# Side-chain replacements in a minibinder against an Arcanobacterium FHA domain-containing protein

The target is an FHA domain-containing protein from Arcanobacterium.

Target sequence: MDNEFNTRDQWQDPTATSRFSAISQHPDAPLASRGLDAEDIATINALPESSAILIALNGPNIGARFLLNADNVLVGRHIKADIFLDDVTVSRKHAIFARTPEGFVVRDQNSLNGTYVNMKQVDEAALCDGDEVRIGKYQLTFYSSPKAAQ

Starting binder sequence: SEELVREILEILSDPIKRELFKKYGQKFGMFGLSDLEKIAAAKDKNHPLYRNMRRFLEFFREEVEEELNQ

Here is the predicted structure of the unmutated complex.
């Protein structure tokens, strides 16, 4: 687990002058302990600045990836939704992932079972890297473009 | 399974079905070209994407292909 990305915005640099630390941060497939495979990481790193991605790291659709590349991305049990989650626990128009100048937010659309971010029910919430959004029985983990943080 | 891969290849050989397969695949989160390549190249048929792809193929045959034949 890499807690330095998630637990603080600034931290001391342990190896400022060593080539050794660059080698130890190789971006290859050994990120299985974080639940992301090499393809997921490559996809995240290739995201355009204004885009984000949802990745199913667990739940019924493990391995699914959903690109957030529009101002509004509708999630629901209806095939006309942009993200189709075909289960009775999902409302037909369940939630919208909306792009804002600060990133993405998720907005519940008066769903029957609610929308949860990190196990807390929300009407609306701004999303940060690693946030887990639950819609019905589906769990989707949010990652923004690393280019947006630059 | 071999049946799953064969079914996908047959769908992709038809230009109309191929475009619909790609369109609806995105809604299921199954679909970039790399997902097809990974499933085709997989040594282990228990890969996490197999279950989702089987559900998508069932949907595609029953709802999309059936409407095309109307």
């Amino acid at each position: 687990m890499d807690n330095e990305f998630n637990t603080r915005d600034q931290w001391q640099d342990p190896t400022a002058t060593s080539r050794f630390s660059a080698i130890s941060q190789h971006p290859d497939a050994p990120l299985a302990s974080r639940g992301l495979d090499a393809e997921d990481i490559a996809t995240i790193n290739a995201l355009p600045e204004s885009s984000a991605i949802l990745i199913a790291l667990n739940g019924p659709n493990i391995g699914a990836r959903f690109l957030l590349n529009a101002d509004n991305v509708l999630v629901g049990r209806h095939i006309k939704a942009d993200i189709f989650l075909d289960d009775v626990t999902v409302s037909r128009k369940h939630a919208i992932f909306a792009r804002t100048p600060e990133g993405f937010v998720v907005r519940d659309q008066n769903s029957l079972n609610g929308t949860y971010v990190n196990m807390k029910q929300v009407d609306e919430a701004a999303l940060c890297d690693g946030d887990e959004v639950r819609i019905g029985k589906y769990q989707l983990t949010f990652y923004s473009s690393p280019k947006a943080a630059q | 399974s071999e049946e799953l891969v064969r079914e996908i290849l047959e769908i992709l050989s038809d230009p109309i079905k191929r475009e619909l397969f790609k369109k609806y695949g995105q809604k299921f989160g199954m679909f970039g070209l790399s997902d097809l390549e990974k499933i085709a190249a997989a040594k282990d048929k228990n890969h996490p994407l197999y279950r989702n792809m089987r559900r998508f193929l069932e949907f595609f045959r029953e709802e999309v292909e059936e409407e095309l034949n109307q």

All structures and binding outcomes described here are computer predictions, not measurements.

## Asn52 to Ser

Binder Asn52, in helix 4, rests against target Asn61. With Ser in its place, the binder is predicted to bind more strongly than the starting design. Ser52 makes no lasting contact, but the binder shifts so that its Gln26 meets target Leu67 and its Phe28 meets target Ile79. The shorter side chain may allow a better fit elsewhere. This replacement is carried forward.

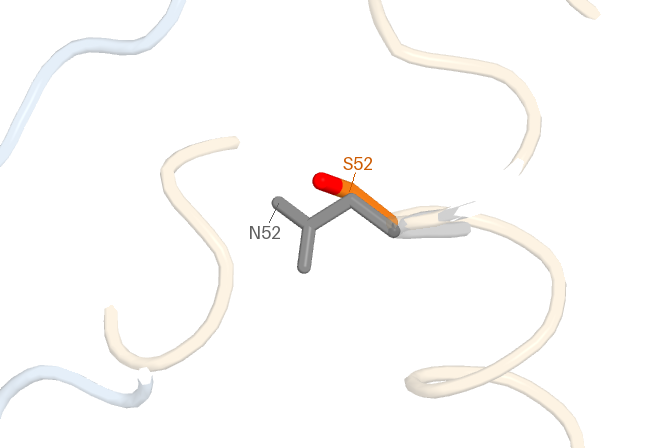
Asn52 to Ser, with the old side chain gray and the new one orange; target residues, blue in close-ups, are too distant to appear here. Each close-up shows one of several predicted models, with close polar atoms joined by dashes; the text goes by what most predictions agree on, which may be fewer bonds.

## Leu33 to Lys

Binder Leu33 lies in a loop and has no stable contact with the target. The predicted consequence of replacing it with Lys is weakened binding relative to the best design so far. Lys33 only grazes target Glu39, and the binder moves, parting its Leu49 from target Ala64. A nearby opposite charge apparently does not make up for that disturbance.

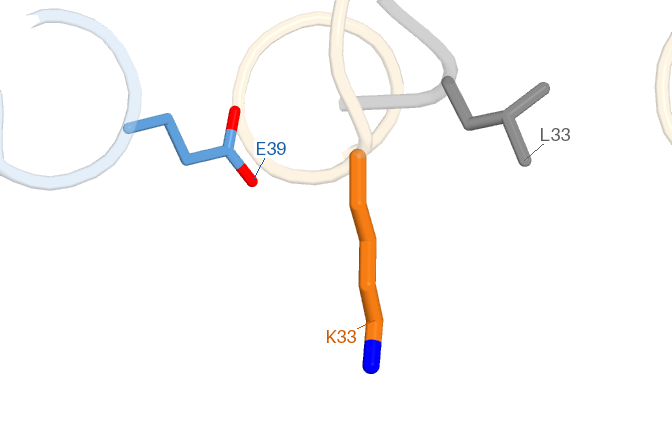
Leu33 to Lys, with target Glu39.

## Arg55 to Glu

Binder Arg55, in helix 4, lies against target Phe84 and forms a salt bridge with target Asp86. Compared with the best design so far, Glu here produces looser predicted binding. Glu55 loses both partners and merely brushes target Pro60, while binder Leu49 leaves target Ala64. Exchanging attraction to Asp86 for repulsion is a likely cause.

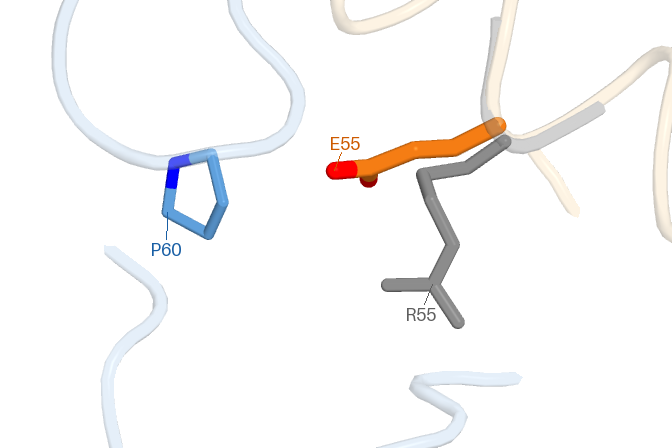
Arg55 to Glu, with target Pro60.

## Phe31 to Met

Phe31, in a binder loop, sits against target Arg65. The computed outcome of replacing it with Met is a loss in binding. Met31 touches target Ile53 and Arg65, and its backbone hydrogen-bonds to target Trp11. However, the binder shifts, and its Gln26 and Lys27 lose hydrogen bonds to the backbone of target Leu67 and Ile79, respectively. These losses probably outweigh the new contacts.

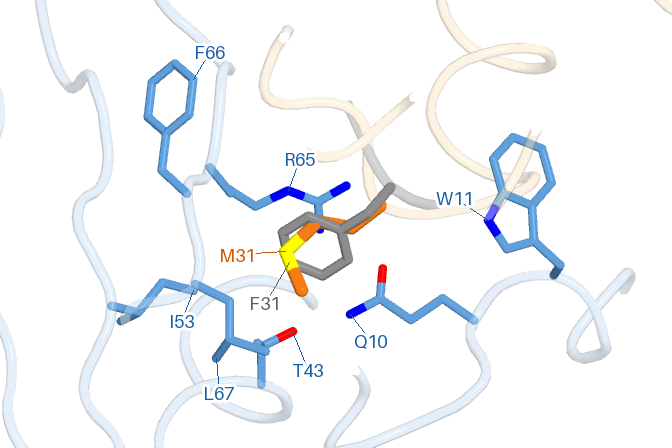
Phe31 to Met, with target residues including Trp11, Ile53, Arg65 and Leu67.

## Phe28 to Lys

Binder Phe28, in helix 2, packs against target Ile79 and Phe84. Predicted affinity following its replacement with Lys turns out far lower. The mutant cannot be placed reliably on the target, so its contacts are unknown. A charged, flexible side chain is presumably a poor match for this hydrophobic patch.

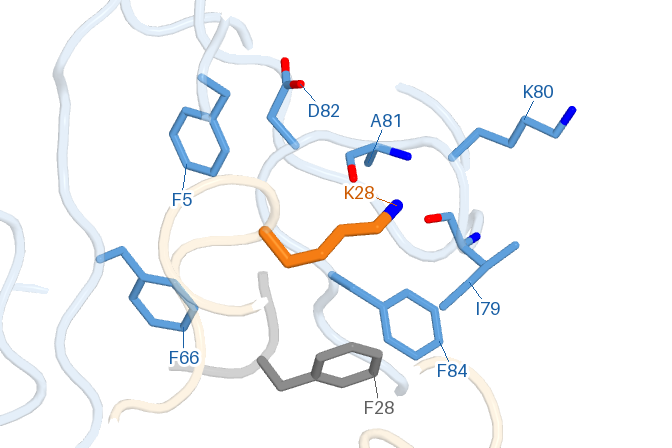
Phe28 to Lys, overlaid on the earlier design's pose, near target Phe66, Ile79 and Phe84.

## Leu9 to Glu

Binder Leu9, in helix 1, has no persistent contact with the target. Bearing Glu here, the binder is predicted to bind more strongly. Glu9 has no target partner either, but the pose changes and binder Arg51 gains a hydrogen bond to the backbone of target Asp86. The effect appears indirect, and the contacts do not show how it arises. Glu9 joins Ser52 in the best design so far.

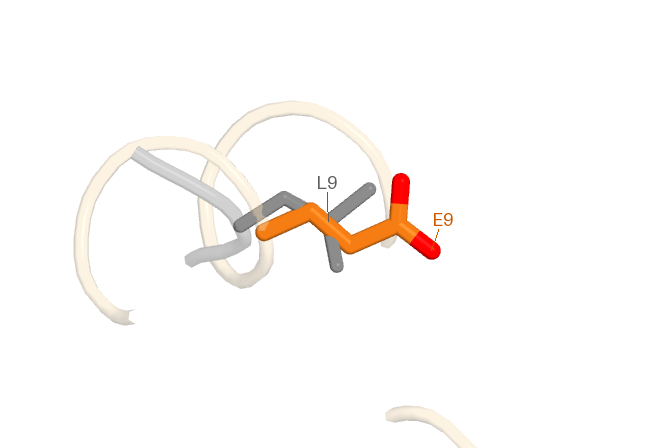
Leu9 to Glu, with no target residue near enough to show.

## Ser52 to Asn

Binder Ser52 makes no lasting target contact, and this mutant restores the original Asn alongside Glu9. The modelled consequence is weakened binding. Asn52 returns to target Asn61, while binder Phe31 loses its packing against target Thr43 and Ile53, and binder Lys38 moves its salt bridge from target Glu39 to Asp37. Ser is thus favored with or without Glu9, possibly because accommodating Asn costs better contacts elsewhere.

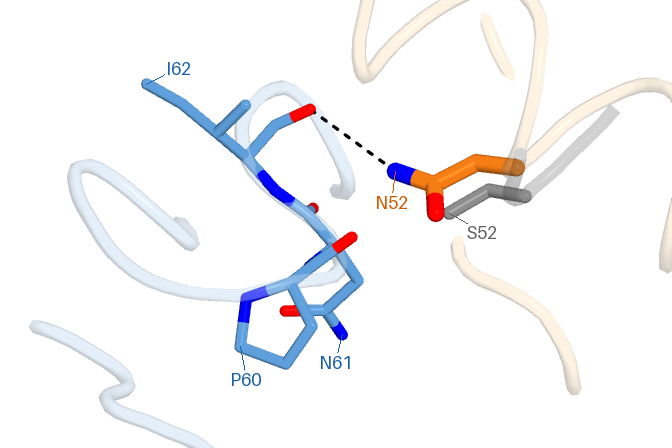
Ser52 to Asn, with target Pro60, Asn61 and Ile62.

## Leu49 to Lys

Leu49, in a binder loop, covers target Asn61, Gly63 and Ala64. Against the best design so far, Lys here produces much looser predicted binding. No dependable bound arrangement emerges. The small Gly63 and Ala64 offer no charge to pair with Lys and probably suit a nonpolar partner better.

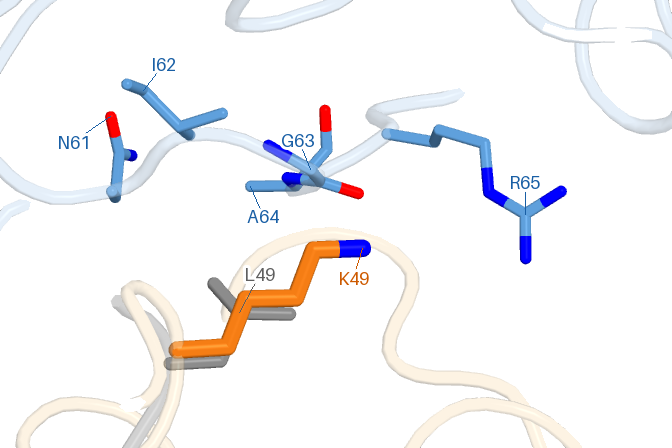
Leu49 to Lys, overlaid on the earlier design's pose, with target Asn61 through Arg65.

## Gly29 to Met

Binder Gly29, in the loop after helix 2, shares a backbone-to-backbone hydrogen bond with target Arg65. The predicted outcome of replacing it with Met is a large loss in binding. The mutant's position on the target is uncertain. Close backbone pairing may leave no room for a long side chain, or the loop may need a conformation that Gly adopts more easily.

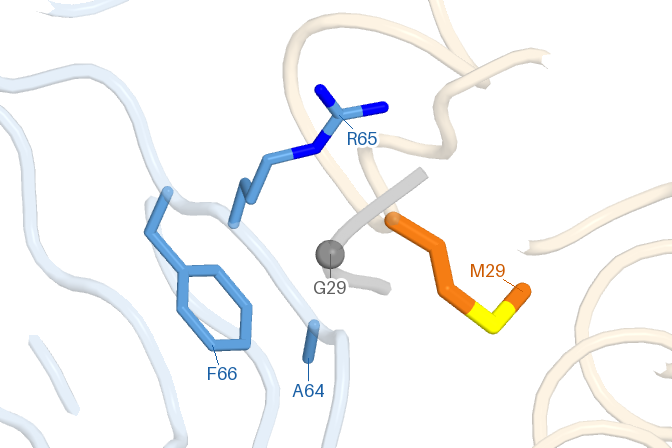
Gly29 to Met, overlaid on the earlier design's pose, with target Ala64, Arg65 and Phe66.

## Arg55 to Phe

In the best design so far, binder Arg55 lies against target Phe84 and Asp86 and forms a salt bridge with the latter. Computed affinity following replacement with Phe turns out lower. Phe55 touches both residues but cannot form the salt bridge. Together with the Glu mutant, this suggests that the positive charge contributes something that packing alone cannot.

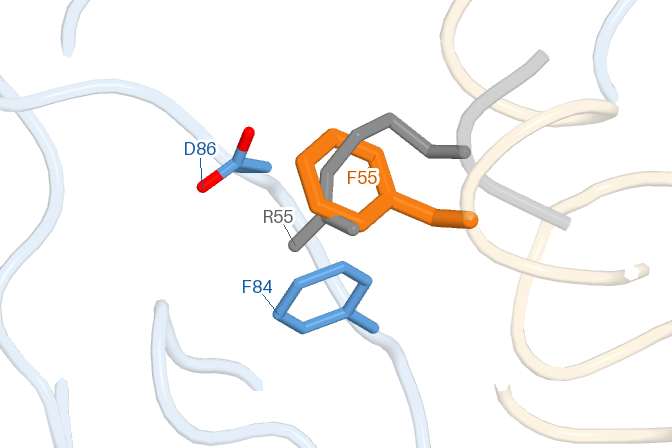
Arg55 to Phe, with target Phe84 and Asp86.

## Phe28 to Met

Binder Phe28 spans target Ile79 and Phe84. With Met instead, the binder is expected to bind far less strongly. Met28 retains Phe84 but loses Ile79, and the shifted binder also gives up the packing of its Lys27 on target Phe84 and its Leu49 on target Ala64. Hydrophobic character alone seems insufficient, and the ring's shape probably matters.

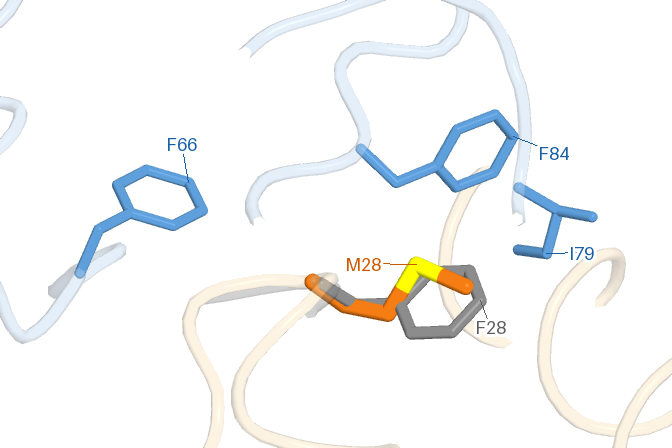
Phe28 to Met, with target Phe66, Ile79 and Phe84.

## Lys27 to Glu

Binder Lys27, in helix 2, hydrogen-bonds to the backbone of target Ile79 and Ala81, and meets target Phe84 through packing and backbone pairing. The predicted consequence of replacing it with Glu is greatly weakened binding. The mutant yields no trustworthy pose. Lys can donate hydrogen bonds to backbone carbonyls whereas a carboxylate cannot, which likely explains the loss.

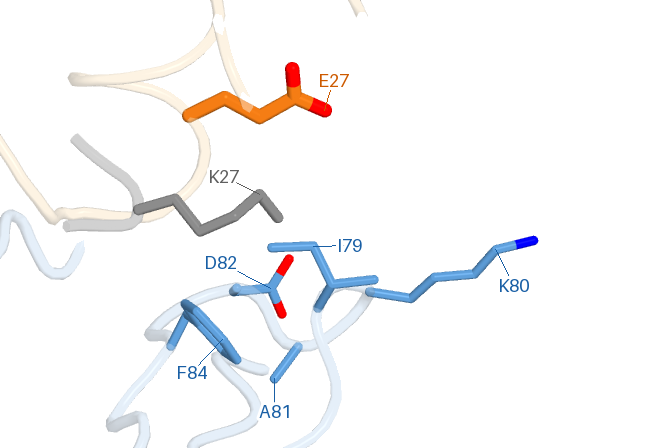
Lys27 to Glu, overlaid on the earlier design's pose, near target Ile79, Ala81, Asp82 and Phe84.

## Pro48 to Leu

Pro48, in a binder loop, rests on target Ile62. Relative to the best design so far, Leu here produces far looser modelled binding. Leu48 leaves Ile62 for target Pro60, Asn61, Lys137 and Tyr138. Binder Arg51 gains a salt bridge with target Asp87, while binder Lys38 loses its bridge to target Glu39. Rigid, compact Pro may hold the loop in a position that matters more than wider contact.

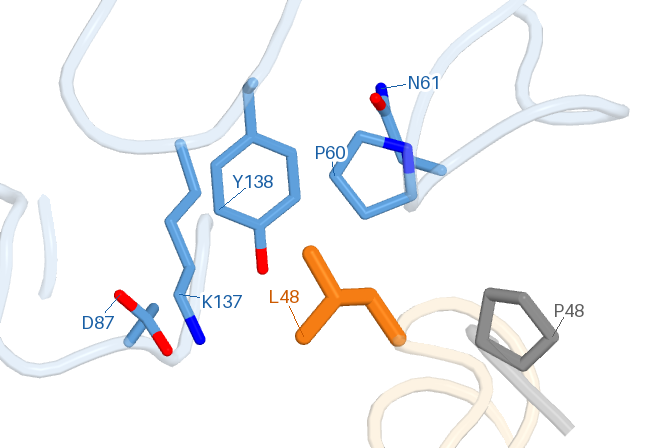
Pro48 to Leu, with target Pro60, Asn61, Asp87, Lys137 and Tyr138.

## Phe28 to His

This mutant places His at binder position 28, where Phe contacts target Ile79 and Phe84. The predicted outcome is a loss in binding. His28 keeps only Phe84, backbone pairing with target Arg65 slips from binder Gly29 to Met30, and binder Phe31 leaves target Thr43 and Ile53. The loss is milder than with Lys or Met, suggesting that a smaller, more polar ring partly stands in for Phe.

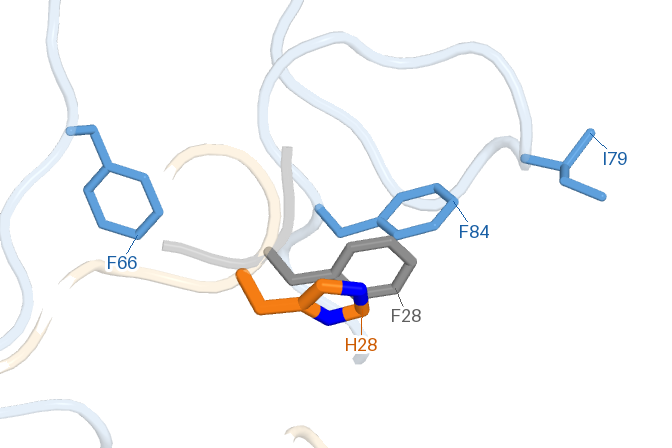
Phe28 to His, with target Phe66, Ile79 and Phe84.

## Leu36 to Glu

Binder Leu36, in helix 3, has no stable target contact. Predicted affinity following its replacement with Glu turns out far higher. Glu36 also lacks a target partner, but the preceding loop engages more closely: binder Phe31 and Gly32 gain hydrogen bonds from their backbones to target Arg65, and Phe31 reaches target Leu67. Salt bridges from binder Asp35 to target Arg65 and from binder Lys38 to target Glu39 disappear. The benefit may come from the loop settling differently, although the contacts do not reveal why. This replacement is carried forward.

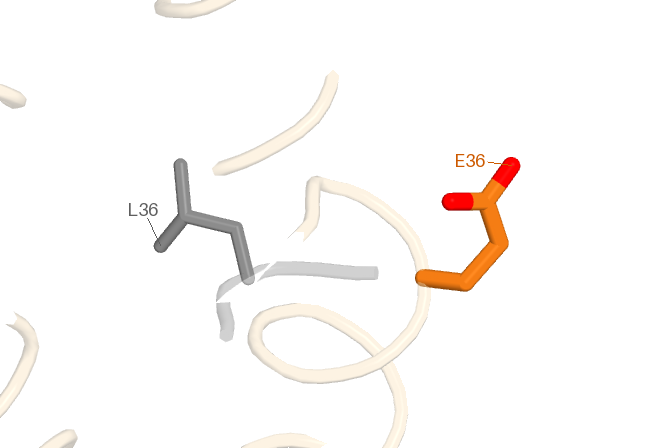
Leu36 to Glu, with no target residue close enough to appear.

## Gln26 to Phe

Binder Gln26, in helix 2, leans on target Leu67 and hydrogen-bonds to its backbone. Bearing Phe here, the binder is predicted to bind much less strongly than the best design so far. Phe26 makes only glancing contact with target Arg65, Phe66, Leu67 and Asp82. The ring cannot reproduce the amide's hydrogen bond and apparently finds no packing to compensate.

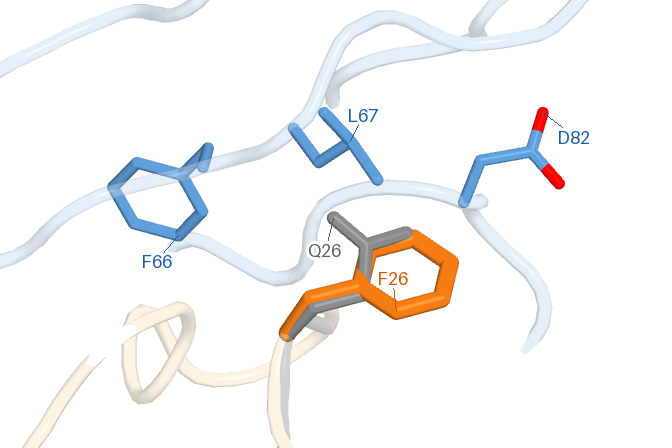
Gln26 to Phe, with target Phe66, Leu67 and Asp82.

## The final design and what the predictions favor

The best design overall combines Leu9 to Glu, Leu36 to Glu and Asn52 to Ser. It has a confidently modelled interface and is predicted to bind far more strongly than the starting design.

Final binder sequence: SEELVREIEEILSDPIKRELFKKYGQKFGMFGLSDEEKIAAAKDKNHPLYRSMRRFLEFFREEVEEELNQ

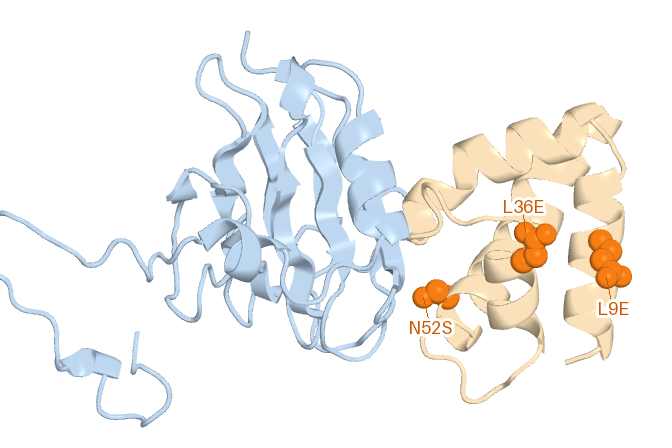
The final complex, with the target pale blue, the binder pale orange and the replaced side chains Glu9, Glu36 and Ser52 as orange spheres.

The predictions favor an interface centered on the end of binder helix 2 and the following loop. Position 26 prefers a hydrogen-bonding Gln for the backbone of target Leu67, and position 27 a Lys for the backbone of target Ile79 and Ala81. Position 28 prefers a nonpolar aromatic ring across target Ile79 and Phe84. Binder Gly29 and Phe31 pair with the backbone of target Arg65, and Phe31 also covers target Thr43, Ile53 and Leu67.

Farther along the binder, the predictions favor Pro48 against target Ile62, nonpolar Leu49 over target Asn61, Gly63 and Ala64, and positively charged Arg55 beside target Asp86. They disfavor Lys at 28, 33 or 49, charge reversal at 27 or 55, and added bulk at 26, 29 or 48. Even conservative replacements of Phe28 or Phe31 are costly. All the predicted gains come from Glu9, Glu36 and Ser52, none of which holds a steady contact with the target. The favored approach is therefore to preserve the main contact residues and explore positions that may change how they settle against the target.